Client: What surface does my minibinder cover? Its target is a DUF1569 domain-containing protein from Planctomycetales.

Target sequence: MSVVTKKVQGRRTVRYETLDELLAEAEQLATSNIRTLGNWSLGQNFKHIAMALDSSIDGSDFKLPAPMRFLMSLFMKRKFLTKSIPPGFKSTAKFIPDKTSTEDGLTALREAVARQKQESKRVPHPGFGKLTKKEWEDFNLRHAEMHMSFIVPNN

Starting binder: SEEEEEEEELLEELEEEVAKAKKKGKLDPAKLKKVFLKSAKASGIKIDKKMLKLLSKIIAQLAKSVANGDDEVDDEVFEDVLEFMEDYLYF

Here is the predicted structure of the unmutated complex.
């Protein structure tokens, strides 16, 4: 039975200022007694975030239609870069993680974060178009926060 | 492709119209509406009563923001735009 992620209660409030903060919390969660409120395991969450980070360098085969990109830039960009991204959106098939162990997901995330530091070039965002490296980093952090918010202490 | 080129030209036109409005402090709502609908049509997006009503709200919000000299978006407008875009967004 799948969870309707848009309506999930009890998510954590999560905020990262750097990719190192994101990775440090992922490392901590990997050895903690946690549960997930959504449809993905801990490892799958880490893997998805890693895939999203990698896509800022490698690109994706997806781009929003032009009028949607206009609305994205005008109405969504400020909130999604500086505040929060709401839950409940789909992922494209290429970004839906397979069954992934916590260790494999964490390894993928470590590698993706390292790659963000090593690679200087970024591709256009499928919704926002051209972004600065800082804007891409902000988006990646907000996106990770949204997914990590579904990972909570096990009571 | 020719479809991709048309989409990009229409997006540029939309962006230019907003930039012009911000510089002059005055929005041309008829022009913005016309270009947006042309862009939606070119992109295969259905133009129905729901979309037209939303577009009116979008234009009103932009006119307000241009007049005030800010980028603020009323929560109601944000939620209405997000709901419209929901099936197009992937995260």
């Amino acid at each position: 039975m799948s969870v309707v992620t848009k309506k999930v209660q009890g998510r954590r409030t999560v905020r990262y200022e750097t990719l190192d903060e994101l990775l440090a919390e992922a490392e901590q969660l990997a050895t903690s007694n946690i549960r997930t409120l959504g449809n993905w395991s801990l490892g799958q969450n880490f893997k998805h975030i890693a895939m999203a980070l990698d896509s800022s360098i490698d690109g994706s085969d997806f781009k929003l239609p032009a009028p949607m990109r206009f609305l994205m830039s005008l109405f969504m960009k400020r909130k999604f870069l500086t505040k929060s991204i709401p839950p409940g959106f789909k992922s494209t098939a290429k970004f839906i993680p397979d069954k992934t162990s916590t260790e494999d997901g964490l390894t993928a995330l470590r590698e993706a974060v390292a790659r963000q530091k090593q690679e200087s070039k970024r591709v256009p965002h499928p919704g926002f178009g051209k972004l600065t490296k800082k804007e891409w980093e902000d988006f990646n952090l907000r996106h990770a926060e949204m997914h990590m918010s579904f990972i909570v202490p096990n009571n | 492709s020719e479809e991709e080129e048309e989409e990009e030209e229409l997006l540029e036109e939309l962006e230019e119209e907003v930039a012009k409005a911000k510089k002059k402090g005055k929005l041309d709502p008829a022009k913005l509406k016309k270009v947006f609908l042309k862009s939606a049509k070119a992109s295969g997006i259905k133009i129905d009563k729901k979309m037209l009503k939303l577009l009116s709200k979008i234009i009103a919000q932009l006119a307000k923001s241009v007049a005030n000299g800010d980028d603020e978006v009323d929560d109601e407008v944000f939620e209405d735009v997000l709901e419209f875009m929901e099936d197009y967004l992937y995260f």

Consultant: It covers a greasy helical stretch of the target from A66 through M76, flanked by positive charges, and a loop around target F89. Every structure and outcome here is computed rather than measured. Substitutions are always in the binder, and the residues they touch are the target's.

Client: Binder L14 touches target F70, I58 touches L71 and F75, and L62 touches L74 and F75. Would L14Y, I58A and L62M improve things?

Consultant: Probably not; predicted binding looks unchanged, so the starting design remains the current lead. Y14 adds a hydrogen bond to target L74's backbone, while A58 loses L71. Gain and loss may cancel.

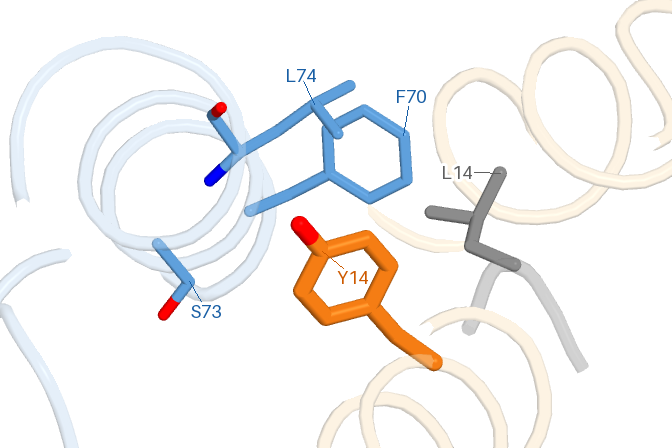
L14Y beside target F70, S73 and L74, with the old side chain gray, the new orange and the target blue. Throughout, dashed lines are the polar contacts of just the one model drawn; the text counts only contacts that most of the models share.

Client: Binder L11 lies against target R69 and F70, A40 grazes P67, and V73 meets F75. Does the L11W, A40F, V73W variant bind more tightly than the current lead?

Consultant: No; predicted binding is weaker. All three gain contact, but binder F36 and I45 lose target P67. The large rings may crowd out existing packing.

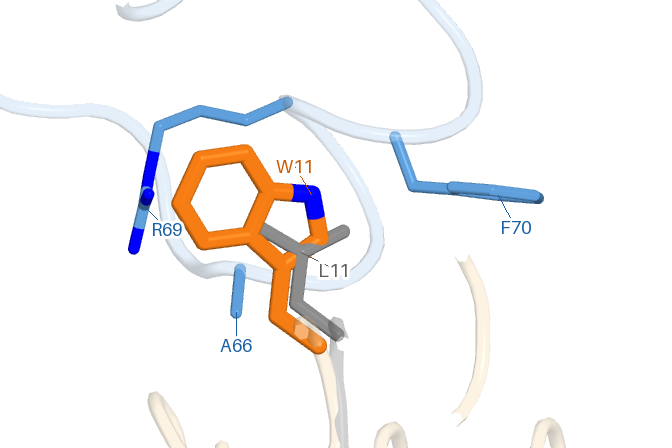
L11W with target A66, R69 and F70.

Client: Binder E15 grazes target F70, E86 pairs with K6, and F91 nestles among F80, I85, F89, F139 and H143. Are E15L, E86S and F91I beneficial, detrimental or neutral?

Consultant: Detrimental, by prediction. L15 settles against target F70, but the K6 salt bridge disappears and I91 keeps only F89 from that pocket. Either loss could be responsible.

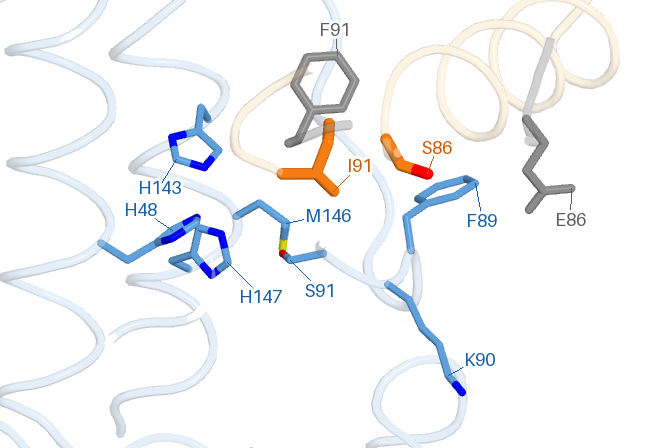
F91I and E86S near target H48, F89, K90 and S91.

Client: Would L11P, L82Q and L89V help? Binder L11 touches target R69 and F70, L82 touches M76 and F89, and L89 touches M72 and F89.

Consultant: Probably not; the variant is predicted to be worse. P11 loses target R69, Q82 turns to F80 and P86, and V89 moves to H125, P126 and F139. Proline may strain the first helix, and glutamine may suit its greasy surroundings poorly.

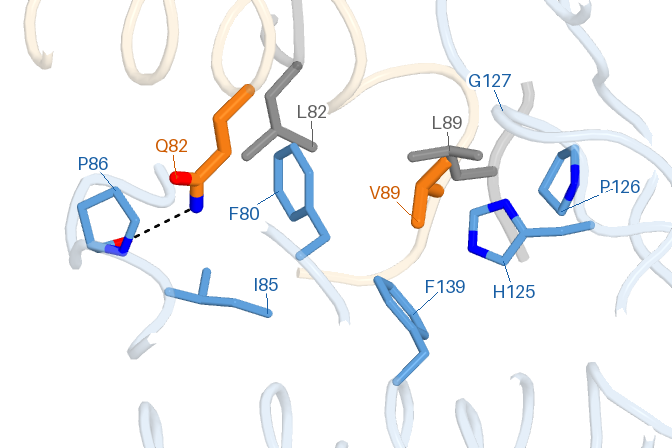
L89V and L82Q near target F80, P86 and F139, with the old binder overlaid on the new pose.

Client: Binder E7 touches target A66, I58 touches L71 and F75, and F91 occupies its pocket. Do E7W, I58M and F91Q tighten binding?

Consultant: No; it is predicted to be far weaker. The binder shifts, and although W7 and M58 gain contacts, Q91 only brushes target F95. Exchanging a pocket-filling ring for a polar amide is a likely cost.

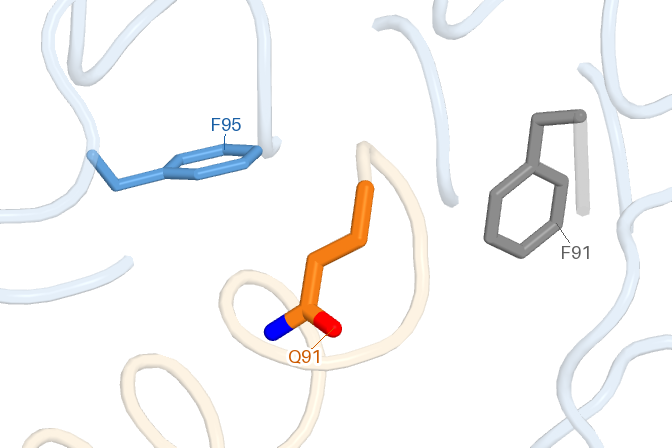
F91Q with target F95, the old binder overlaid on the new pose.

Client: How would you label S39T, L82D and E86R? Binder S39 rests on target P67, L82 on M76 and F89, and E86 pairs with K6.

Consultant: Strongly detrimental in the predictions. T39 loses contact, D82 puts a charge against target F80 and F89, and R86 cannot pair with the positive K6. Both charge changes look mismatched.

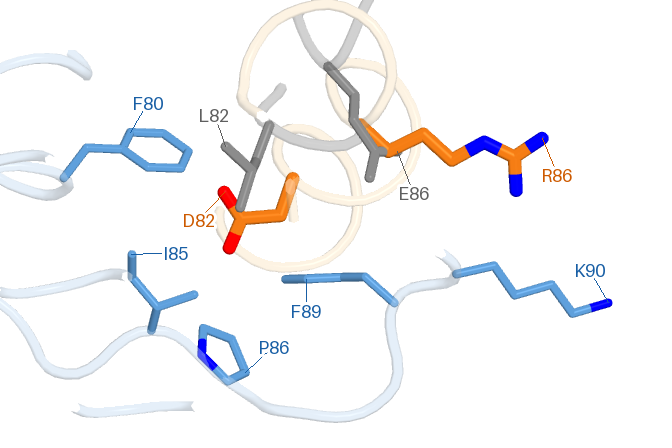
L82D and E86R near target F80, F89 and K90, with the old binder overlaid on the new pose.

Client: In the binder's first helix, E8 forms salt bridges with target K63 and R69, L14 meets F70, and V18 meets F70 and L74. Would E8M, L14Q and V18I make it better?

Consultant: Probably not; the prediction is worse. Q14 gains a hydrogen bond to target P67's backbone and I18 keeps the same partners, but M8 holds on to nothing. Losing the salt bridges may outweigh the gain.

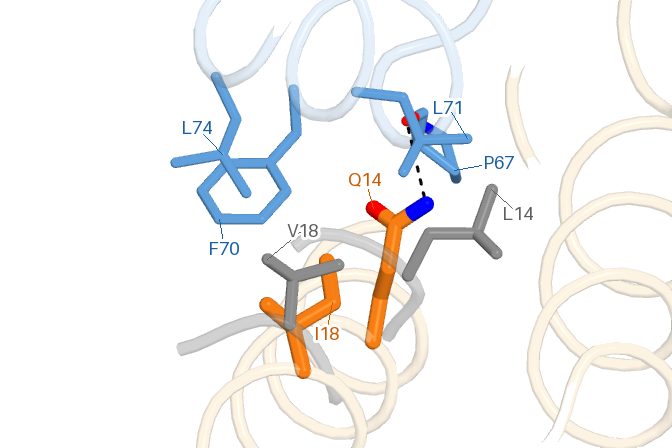
L14Q and V18I with target P67, F70, L71 and L74.

Client: Binder V18 touches target F70 and L74, A40 grazes P67, and F84 covers M68 and L71. Does the V18M, A40Y, F84V variant bind more tightly?

Consultant: No; modelled binding is far weaker. M18 keeps the same partners and Y40 reaches target P65, but V84 loses contact. Valine seems too short there, and bulk at 40 may also hurt.

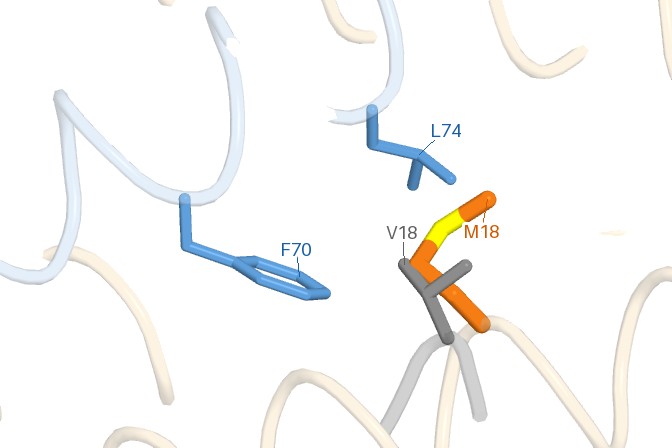
V18M with target F70 and L74.

Client: Which label fits S56D, F78V and Y88F? Binder S56 has no lasting target contact. In the fourth helix, F78 lies against target F75, M76 and K79, and Y88 against P65 and M68.

Consultant: Beneficial, by prediction, and this variant becomes the current lead. V78 keeps only target M76, but binder V77 now reaches F75, L82 reaches K79 and L89 reaches L64. D56 stays off the target, and F88 keeps the tyrosine's partners. A smaller residue at 78 may let its neighbours settle closer, though no single substitution can take the credit.

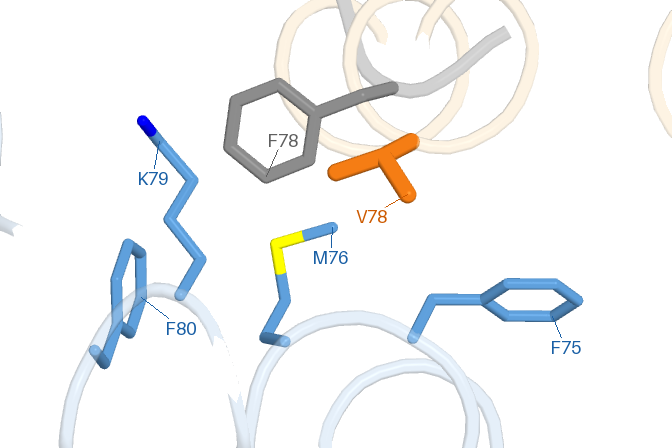
F78V with target F75, M76, K79 and F80.

Client: Would V81H, F84I and F91Y improve on that lead? Binder V81 touches target L71, F75 and M76, F84 covers M68 and L71, and F91 sits in its pocket.

Consultant: Probably not; the prediction is far worse. H81 loses target F75, I84 only skims M68 and L71, and Y91 slips from the pocket to brush K90 and S91. A polar histidine and the missing ring at 84 may loosen the fourth helix's hydrophobic grip.

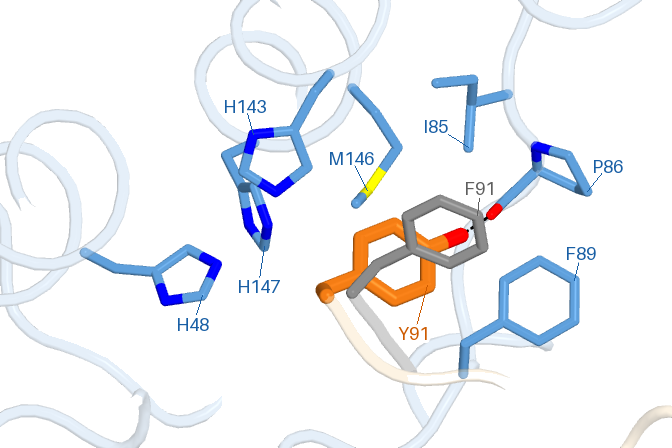
F91Y near target H48, I85, F89 and H143.

Client: Binder E15 grazes target F70, A40 grazes P67, and L82 now touches M76, K79, F80 and F89. Do E15R, A40P and L82F give tighter binding?

Consultant: No; it is expected to be far weaker. R15 leans on target F70, P40 loses contact, and F82 trades M76 and K79 for I85 and P86. The binder moves, breaking the salt bridges of its E8. Proline may distort the second helix, and the ring at 82 may be too large.

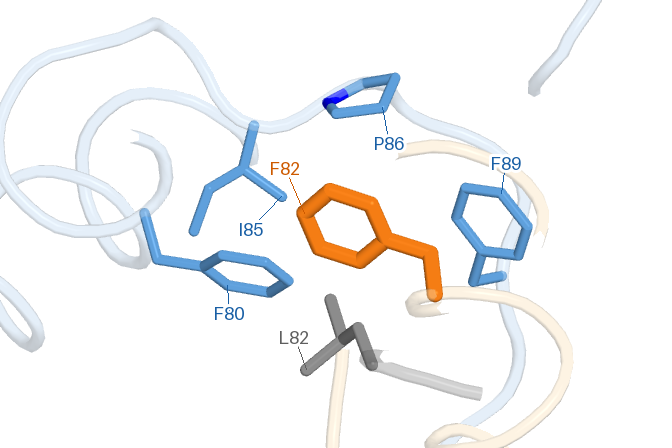
L82F with target F80, I85, P86 and F89, the old binder overlaid on the new pose.

Client: Are E8K, L11F and F36A beneficial, detrimental or neutral? Binder E8 pairs with target K63 and R69, L11 touches F70, and F36 spans P67, F70 and L71.

Consultant: Predicted to be strongly detrimental, with the binder sitting differently. F11 adds target S73, but K8 finds no partner and A36 scarcely reaches P67. Lysine is probably repelled by the positive patch, and alanine likely leaves a gap where the ring was.

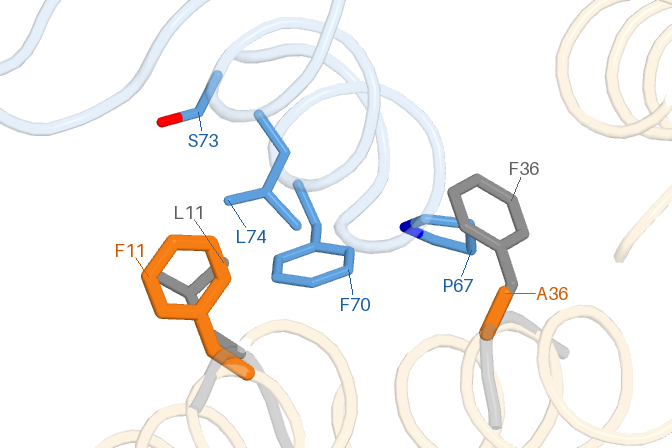
L11F and F36A with target P67, F70, S73 and L74, the old binder overlaid on the new pose.

Client: Binder L14 touches target F70, S39 rests on P67, and I45, in a loop, meets P67 and M68. Would L14I, S39K and I45P help?

Consultant: Probably not; the modelled variant looks far worse. I14 adds target P67, but K39 only grazes P67 and P45 only grazes P65. The binder is displaced and again loses its E8 salt bridges. A long lysine and a rigid proline may spoil the close fit around target P67.

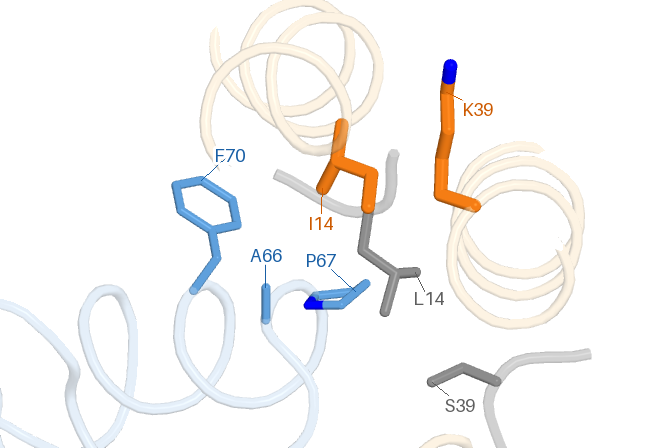
L14I and S39K with target A66, P67 and F70.

Client: Does the L14V, L82E, F91Y variant bind more tightly? Binder L14 touches target F70, L82 touches M76, K79, F80 and F89, and F91 fills its pocket.

Consultant: No; computed binding is far weaker, and the pose changes. V14 adds target P67, while E82 loses M76 and K79 and lies against F80, P86 and F89. Y91 stays in the pocket this time, though without the backbone hydrogen bond to target K90, so tyrosine can apparently fit. As with aspartate earlier, a charge at 82 among aromatic rings is a plausible cost.

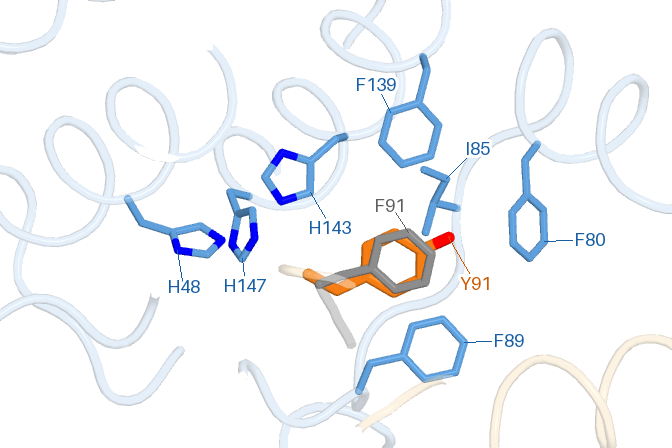
F91Y among target F80, I85, F89, F139 and H143.

Client: How would you label L82I, L89V and F91L? Binder L82 and F91 have those same partners, and L89 touches target L64, M72, F80 and F89.

Consultant: Beneficial in the predictions, so all three join the current lead. I82 swaps target F89 for P86, and V89 keeps M72 and F89. L91 holds target F89, F139 and H143 along with the backbone hydrogen bonds to K90 and S91, a fit isoleucine did not keep. Compact hydrophobic residues may seat well together, but the contacts do not clearly explain the gain. L89V also appears in an earlier variant predicted to be worse, so context probably matters.

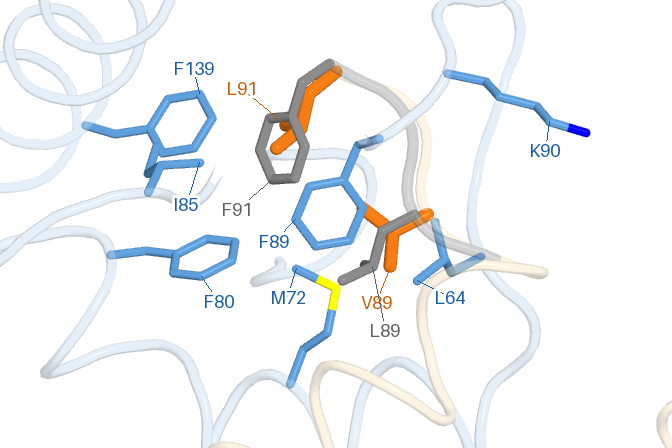
F91L and L89V near target M72, F80, F89, K90 and F139.

Client: Binder E4 sits off the target, L14 touches target F70, and E86 pairs with K6. Would E4I, L14F and E86Y make the binder better?

Consultant: Probably not; it is predicted to be worse. I4 still has no partner, and F14 stays on target F70. Y86 lies against target K6, G88 and F89 and hydrogen bonds to P87's backbone, but gives up its salt bridge. Binder E83 pairs with K6 instead, perhaps less effectively.

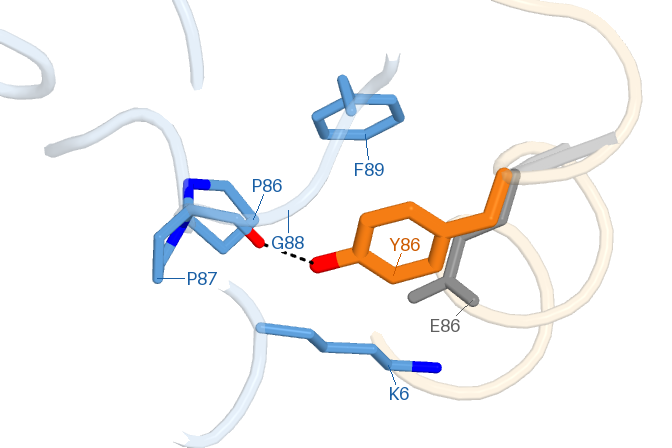
E86Y with target K6, P87, G88 and F89.

Client: Binder I58 touches target L71 and F75, E72 pairs with R78, and Y90 lies along F62, K90, S91 and T92. Do I58M, E72V and Y90F tighten binding?

Consultant: No, predicted binding is essentially unchanged, and the current lead stays. M58 and F90 keep the same partners, while V72 loses the salt bridge. That bridge and the tyrosine hydroxyl seem to matter little, unless opposing effects cancel.

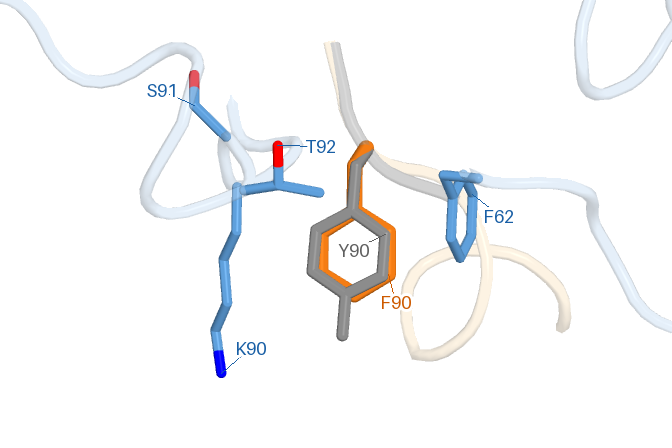
Y90F with target F62, K90, S91 and T92.

Client: Which design is best overall?

Consultant: The one carrying S56D, F78V, L82I, Y88F, L89V and F91L. It is predicted to be far better than the start, and its interface is modelled with confidence.

Final binder: SEEEEEEEELLEELEEEVAKAKKKGKLDPAKLKKVFLKSAKASGIKIDKKMLKLLDKIIAQLAKSVANGDDEVDDEVVEDVIEFMEDFVYL

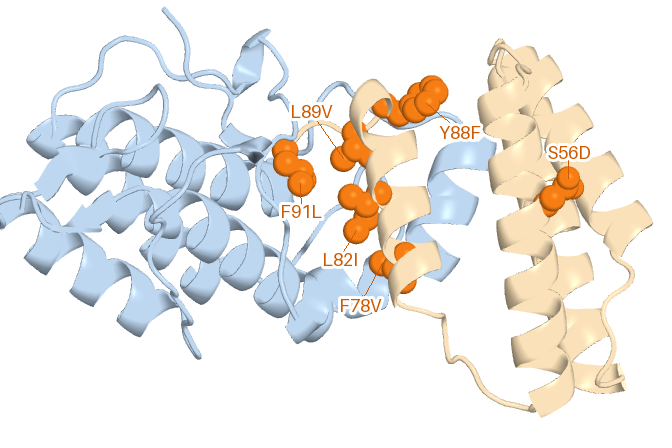
The final complex, with the target pale blue, the binder pale orange and the side chains that differ from the start as orange spheres.

Client: So what does this target want from a binder?

Consultant: The predictions favor a close hydrophobic fit over target P67, M68, F70, L71, F75 and M76. On the binder, that means rings at 36 and 84, a small residue at 39 and 40, and aliphatic side chains at 11, 14, 45 and 81, with methionine at 85. They also favor compact hydrophobic residues at 78, 82 and 89, and leucine or phenylalanine at 91, reaching target F89, F139 and H143 while its backbone bonds to K90 and S91. At the edges, binder glutamates at 8 and 86 match target K63, R69 and K6.

Variants are predicted to suffer when they carry polar residues at 81 or 82, glutamine or tyrosine at 91, no acid at 8 or 86, bulk at 40, or prolines near the interface. Because the substitutions come in groups, each of these preferences is an inference.